Student: The target is a DUF2917 domain-containing protein from Roseateles, possibly just one domain of it.

Target: MDSTITRTEITALPGSQRQQLELPASAASQLLKLRPGQRLLVQVSQGCLWLTRDGHLDDIFLPRGAQLQLQQAGNYRLGAFGPADAAVITSAL

Starting nanobody, numbered sequentially: QVQLVESGGGLVQAGGSLRLSCAASGFLGDRYVTWWYRQAPGKEREWVAAIYVLNGTTWYADSVKGRFTISRDNAKNTVYLQMNSLKPEDTAVYYCNVTIIRGKFEHDNYWGQGTQVTVSA

Co-folded model of the target and the binder:
């Protein structure tokens, strides 16, 4: 089964809403859209997160226990890096 | 054709130290992460430490932070895990893994055969 086309679009919501994302090691990246003025905390709960922002060249790798604050609007791609599935918790700030 | 060989495991008393090595052969390129994982009997394999060889960034699991140090020998294709202040709960088979970046969200994983670490009370 080719799952590389399957995507979950996640838009940051206003307020303190918390979401858990599962990022299987064999799956395509998931799209997270951050709207202007929104801020999001991403906390890695399993595995290692591979994060990119569209239009930017840098890969960000964050292992379990790390966190990152997203403050710039844009499209972010989130996936697993390494041999294990990843999972993250996103929280509106 | 990437092959990883771990060494340095053994039996040690609690409070002791061991240094594990992961020697890589084959073509790795310059964009890869070397991981140390461990698996205790009856438990799932868990990561312990990692190093991104391009920029030297390191990461540690909370359970080993301050006790274990991952490092790389620039002259050799070898990554080390210095394990200090060992505890019985560190008893496990330790594996190295190399995750090589091939493209956008594409990567390959290679595993070593593992080396046993046993920490007696």
């Amino acid at each position: 089964m080719d799952s590389t086309i399957t995507r979950t679009e996640i838009t940051a919501l206003p307020g303190s809403q918390r979401q858990q994302l599962e990022l299987p090691a064999s799956a395509a990246s998931q799209l997270l859209k951050l709207r202007p003025g929104q801020r999001l905390l991403v906390q890695v709960s399993q595995g290692c997160l591979w994060l990119t922002r569209d239009g930017h060249l840098d890969d960000i790798f964050l292992p379990r226990g790390a966190q990152l604050q997203l403050q710039q609007a844009g499209n972010y791609r989130l996936g697993a890096f390494g041999p294990a599935d990843a999972a993250v918790i996103t929280s509106a700030l | 054709q990437v092959q990883l060989v771990e060494s340095g495991g053994g039996l040690v008393q609690a409070g002791g130290s061991l240094r594990l090595s992961c020697a890589a052969s084959g073509f790795l390129g310059d964009r890869y992460v070397t991981w140390w994982y461990r698996q205790a009997p009856g438990k799932e394999r868990e990561w312990v430490a990692a190093i991104y060889v391009l920029n030297g960034t390191t990461w540690y699991a909370d359970s080993v932070k301050g006790r274990f140090t991952i490092s790389r020998d620039n002259a050799k294709n070898t990554v080390y895990l210095q394990m200090n202040s060992l505890k019985p709960e560190d008893t496990a088979v330790y594996y190295c893994n190399v995750t090589i970046i091939r493209g956008k969200f594409e990567h390959d994983n290679y595993w070593g055969q593992g080396t046993q670490v046993t920490v007696s009370a």

The complexes are computer models, so structures and binding outcomes alike are predictions, not measurements.

The first variant is W35M/N97W. The binder's W35, in CDR1, packs against target C48, F81, G82 and P83, and its N97, in CDR3, touches P83. What does this do to binding?

Tutor: It impairs predicted binding, and no reliable pose emerges. Methionine may cover less surface than the broad indole, or the new tryptophan may crowd P83. The starting design remains the parent.

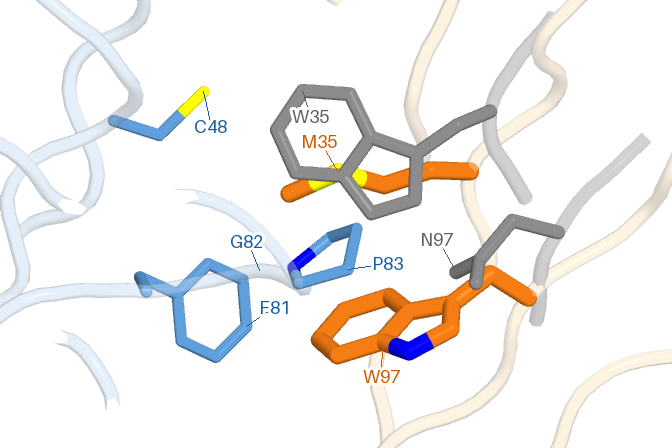
W35M/N97W near target C48 and F81–P83, with old side chains gray, new ones orange and target residues blue. These views use one predicted model apiece and draw its polar contacts as dashes; the text counts only contacts that most of the models share.

Student: In CDR3, N97 meets target P83, F105 lies against S29, W50, T52, R77 and G79, and H107 against W50, F81 and G82. True or false: N97I/F105L/H107P strengthens binding.

Tutor: False; predicted binding gets far weaker, with no dependable placement. Two aromatic rings are gone, and proline may distort the loop.

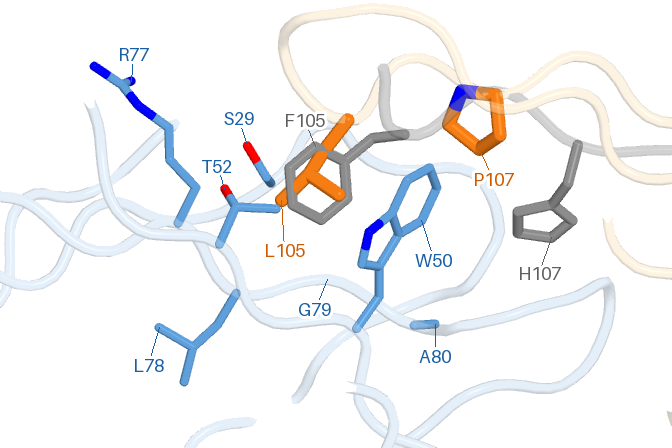
F105L/H107P near target S29, W50, T52 and R77–A80.

Student: Y52 in CDR2 rests on target F61, and T99 in CDR3 on F81 and G82. Is Y52L/T99S bad news?

Tutor: No, the prediction is good news, and this becomes the parent. L52 has no consistent contact, and S99 keeps only F81. The contacts don't explain the gain.

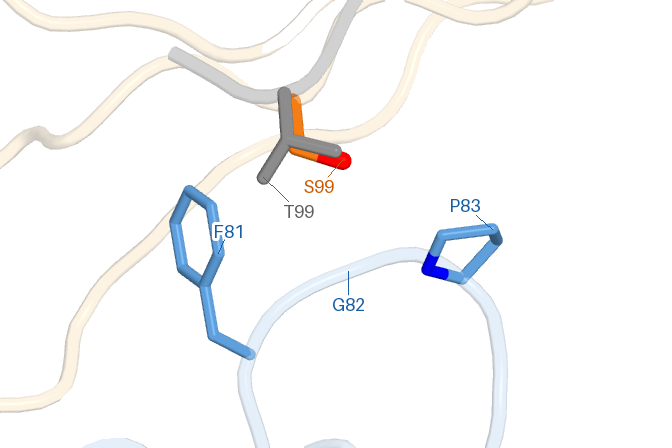
T99S beside target F81, G82 and P83.

Student: Now S99 touches target F81, while N109 in CDR3 touches P83. What's the verdict on S99L/N109F?

Tutor: Very unfavorable: much weaker predicted binding and no trustworthy pose, so the parent stays. Two larger side chains may overfill the space around this target loop.

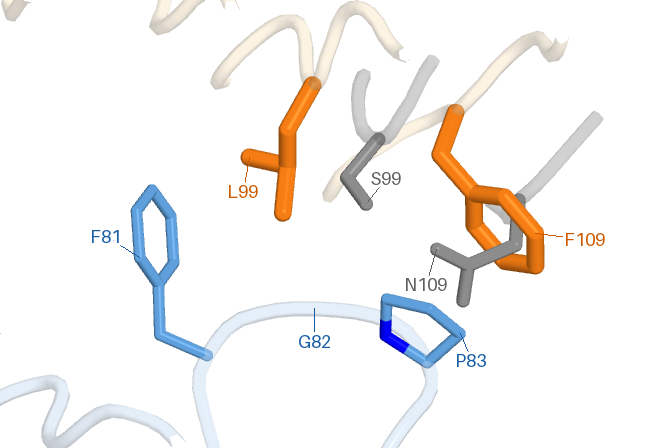
S99L/N109F beside target F81, G82 and P83.

Student: In CDR3, I101 packs against target W50, F61 and F81, E106 grazes W50, and N109 meets P83. Where does I101R/E106Q/N109W land relative to the parent?

Tutor: Below it, in the prediction. R101 gains a salt bridge to target D59 but leaves F81, Q106 still grazes W50, and W109 covers G82 and P83. The binder's W35 loses F81 through P83 and meets P63. The new bridge probably cannot repay that lost packing.

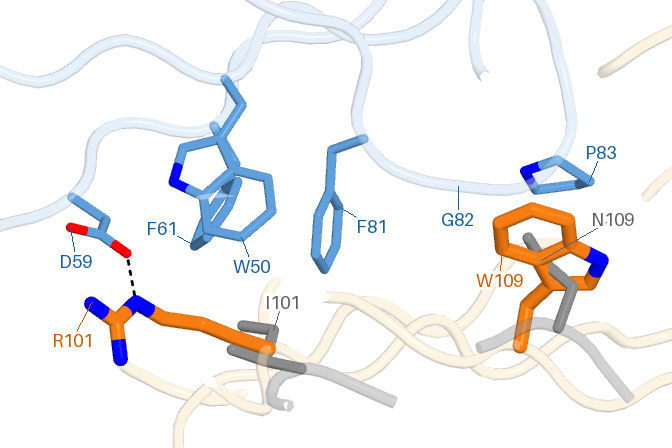
I101R/N109W among target W50, D59, F61 and F81–P83.

Student: F105 contacts target S29, W50, T52 and R77 through G79. H107 packs against W50, F81 and G82, hydrogen-bonding to G82's backbone. Explain what F105H/H107Q does.

Tutor: It enhances predicted binding and gives a new parent. H105 keeps most of the packing and adds hydrogen bonds to target T52 and the R77 backbone. Q107 bonds to the backbone of both A80 and G82, and the binder's K104 gains a bond to the L57 backbone. Polar groups plausibly satisfy partners that a phenyl ring cannot, though the edits' shares are unknown.

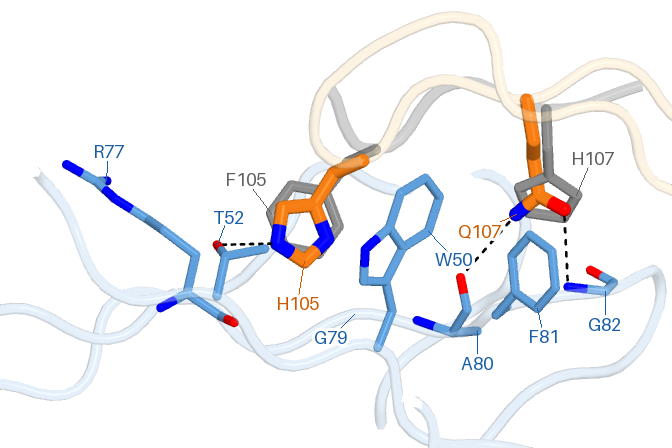
F105H/H107Q near target W50, T52, R77 and G79–G82.

Student: N97 touches target P83, I101 sits among W50, F61 and F81, and G103 in CDR3 brushes W50. True or false: N97D/I101T/G103L strengthens binding.

Tutor: False; modeled binding drops sharply, and the pose is uncertain. Threonine may be too polar for that aromatic cluster, aspartate adds charge beside a proline, and losing glycine may strain the loop.

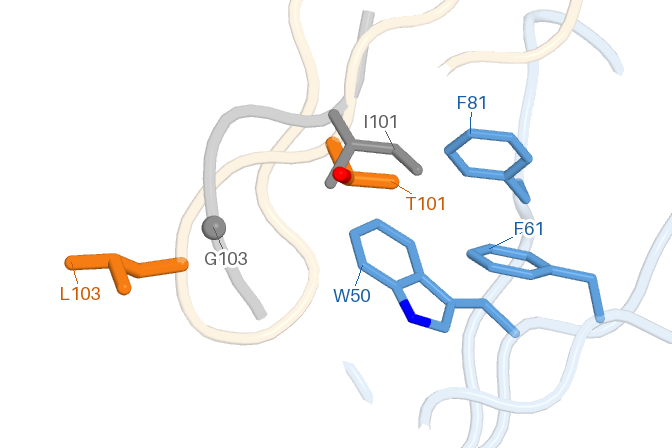
I101T/G103L near target W50, F61 and F81.

Student: H105 hydrogen-bonds to target T52 and R77, Q107 to A80 and G82, and E106 skims W50. Is H105S/E106S/Q107M bad news?

Tutor: Yes, very bad news for predicted binding, with no convincing pose. Serine is probably too short to replace the ring, and methionine cannot supply glutamine's side-chain hydrogen bonds.

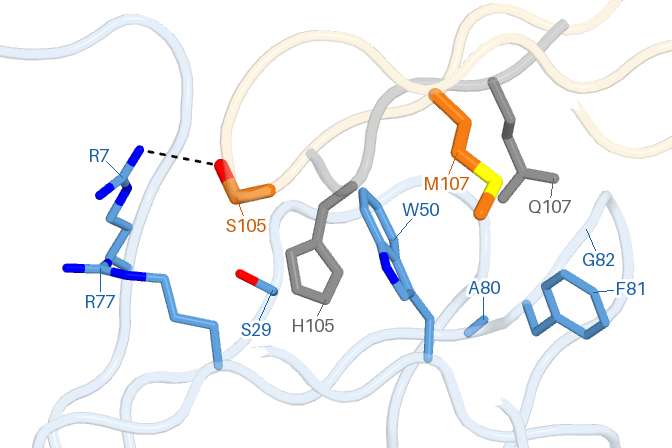
H105S/Q107M near target R7, S29, W50, R77 and A80–G82.

Student: L52 and L54, in CDR2, make no regular contact with the target. What's the verdict on L52F/L54K?

Tutor: Indifferent: no real predicted change, so the parent stays. Neither new residue engages the target steadily, which is probably why.

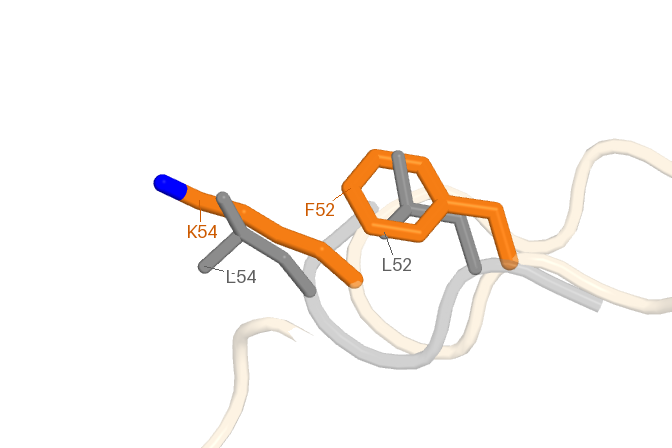
L52F/L54K, with no target residue close enough to draw.

Student: N97 lies against target P83, and Q107 bonds to the A80 and G82 backbone. Where does N97P/Q107K land?

Tutor: Far below the parent in the prediction. P97 still touches P83, but K107 trades the G82 bond for one to target A25. The binder's S99 loses F81 and its I101 loses F61. Proline's constrained backbone or lysine's longer reach may unsettle CDR3.

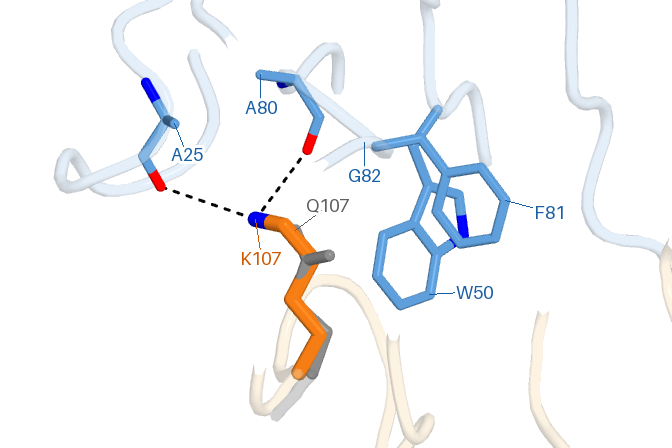
Q107K near target A25, W50 and A80–G82.

Student: N97 contacts target P83, S99 contacts F81, and I101 contacts W50, F61 and F81. Explain what N97D/S99I/I101V does.

Tutor: It severely impairs predicted binding, leaving no reliable pose. Added charge at 97, extra bulk at 99 or shorter reach at 101 could each be responsible.

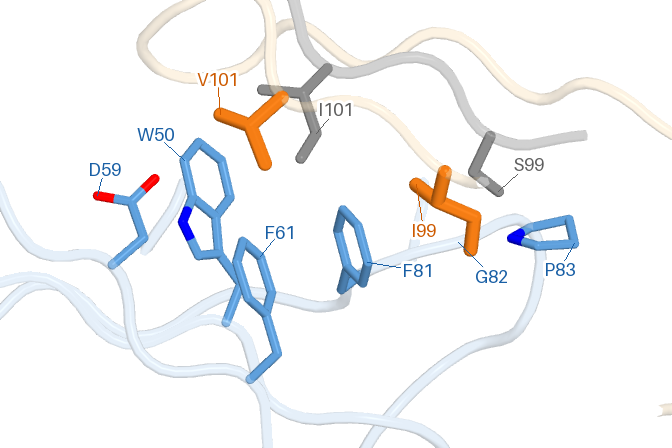
S99I/I101V near target W50, D59, F61 and F81–P83.

Student: R31 in CDR1 and K104 in CDR3 both form salt bridges with target D59. K104 also bonds to the L57 backbone, and E106 grazes W50. True or false: R31D/K104S/E106G strengthens binding.

Tutor: False; it is predicted to be far weaker. Both bridges vanish: D31 has no stable contact, S104 only brushes target W50 and T52, and G106 still grazes W50. This acidic target loop likely prefers positive partners.

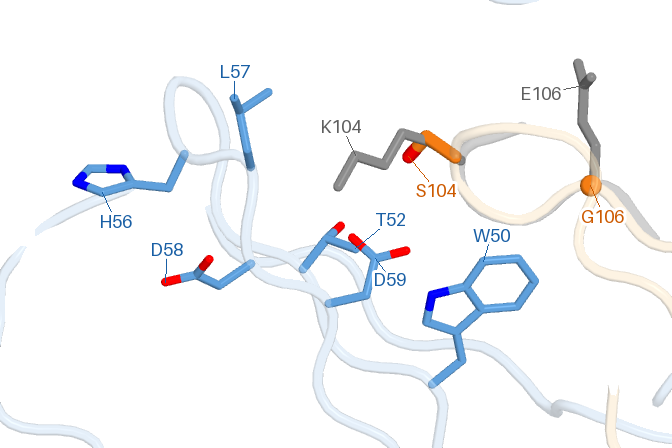
K104S/E106G near target W50, T52 and H56–D59.

Student: K104 holds target L57 and D59, while H105 packs on W50 and its neighbors and bonds to T52 and R77. Is K104I/H105N bad news?

Tutor: Yes, predicted binding falls steeply. I104 loses hold of the target, and N105 keeps only S29. Isoleucine cannot make lysine's polar links, and asparagine, though polar, apparently lacks the ring's reach and packing surface.

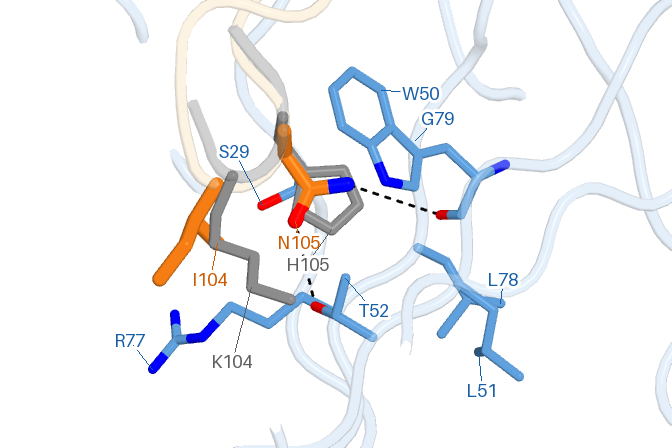
K104I/H105N near target S29, W50–T52 and R77–G79.

Student: I101 touches target W50, F61 and F81, E106 skims W50, and Q107 bonds to A80 and G82. What's the verdict on I101L/E106L/Q107I?

Tutor: Strongly unfavorable: much weaker modeled binding, in a shifted pose. L101 loses F61, L106 makes no lasting contact, and I107 retains only F81. The binder's K104 also loses its L57 and D59 links. Hydrophobic bulk seems a poor substitute for the hydrogen bonds that may position CDR3.

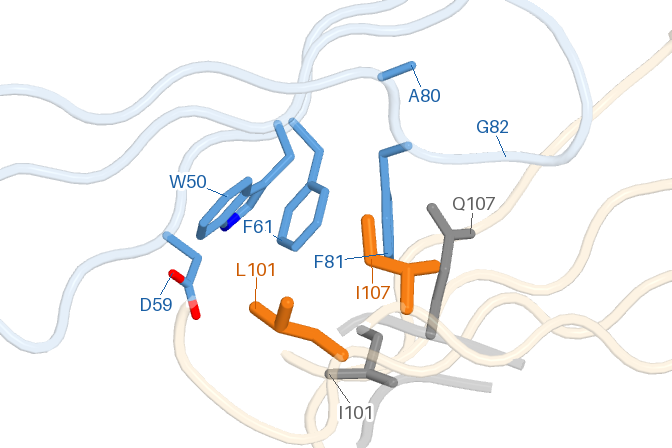
I101L/Q107I near target W50, D59, F61 and A80–G82.

Student: L28 in CDR1 has no consistent contact, S99 touches target F81, and K104 links to L57 and D59. Where does L28I/S99T/K104R land?

Tutor: Above the parent in the prediction, so it takes over. I28 stays uninvolved, and the restored T99 touches target G82. R104 gives up lysine's links to pack on T52 and bond to the H56 backbone. The binder's W59 gains C48, and its Q107 gains W50. Broader packing may explain the gain, but no edit is isolated.

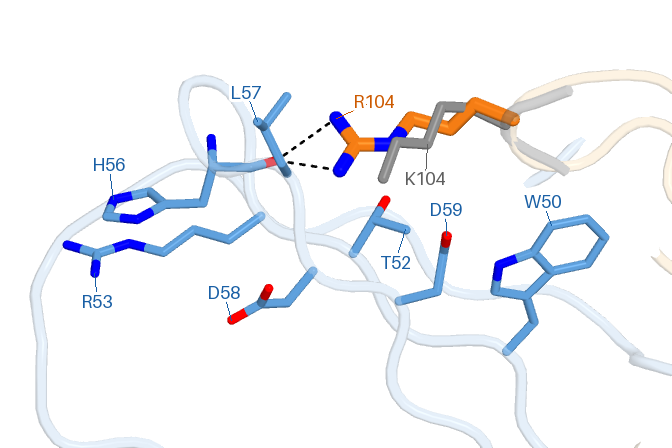
K104R near target W50, T52, R53 and H56–D59.

Student: L52 now rests on target F61, N97 on P83, and R104 engages T52 and H56. Explain what L52K/N97D/R104N does.

Tutor: It greatly impairs predicted binding. K52 only brushes F61, D97 keeps P83, and N104 bonds to T52 but loses H56. The binder's W35 also loses P83. Asparagine may be too short here, and the new charges face nonpolar residues.

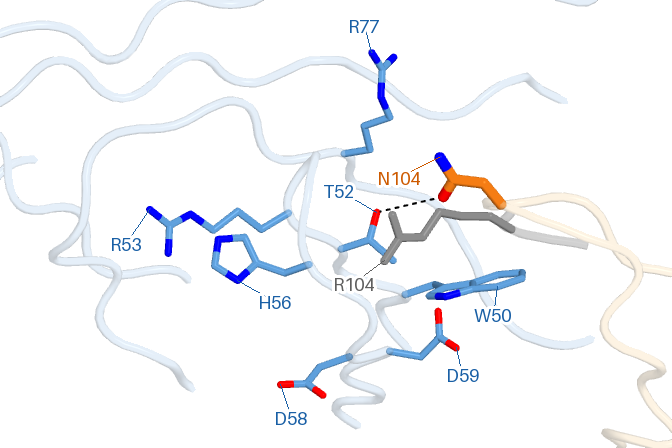
R104N near target W50, T52, R53, H56, D58, D59 and R77.

Student: R31 pairs with target D59, and W35 spans C48, F81, G82 and P83. True or false: R31H/W35Y strengthens binding.

Tutor: False; predicted binding is far weaker. H31 loses the salt bridge, Y35 keeps only G82 and P83, and the binder's W59 loses C48 and F61. Histidine is shorter and mostly neutral, and tyrosine probably covers too little surface.

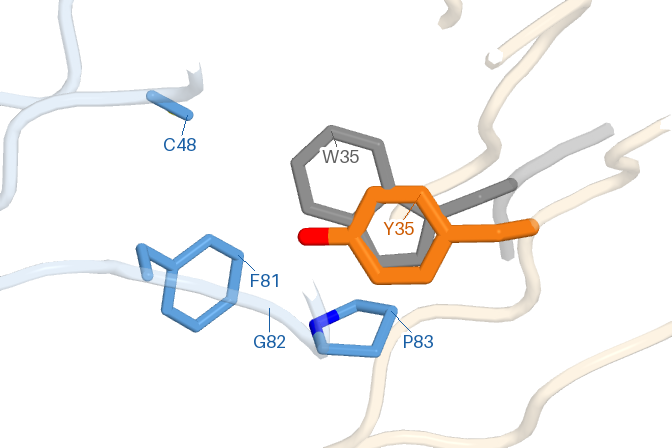
W35Y beside target C48, F81, G82 and P83.

Student: Which design is best overall?

Tutor: The one carrying L28I/Y52L/K104R/F105H/H107Q. It is predicted to bind far better than the start, with moderate confidence in the interface.

Final sequence: QVQLVESGGGLVQAGGSLRLSCAASGFIGDRYVTWWYRQAPGKEREWVAAILVLNGTTWYADSVKGRFTISRDNAKNTVYLQMNSLKPEDTAVYYCNVTIIRGRHEQDNYWGQGTQVTVSA

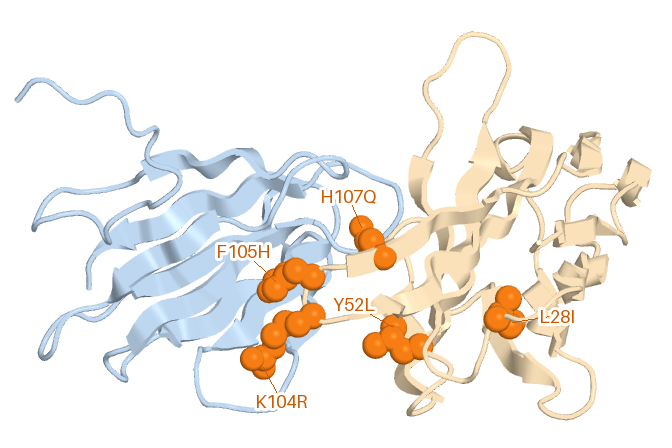
The final complex, target pale blue and binder pale orange, with side chains that differ from the start as orange spheres.

Student: What does this target want from a binder?

Tutor: The predictions favor nonpolar cover for its aromatic and proline surface: binder W35 over target C48 and F81 through P83, W59 over C48, F61 and P63, and I101 against W50 and F81. Compact N97, serine or threonine at 99, and N109 suit the space around the F81–P83 loop.

They also favor well-placed polar groups: a hydrogen-bonding ring, H105, at target T52 and R77, and an amide, Q107, at the G82 backbone. Long positive side chains suit the target's H56–D59 loop, with arginine at binder position 31 and arginine or lysine at 104.

Edits came in groups, so individual blame is uncertain. Still, the predictions argue against shrinking W35, replacing N97 or I101, adding bulk at 99 or 109, removing the positive charges at 31 and 104, and trading the hydrogen bonds at 105 and 107 for hydrophobic side chains.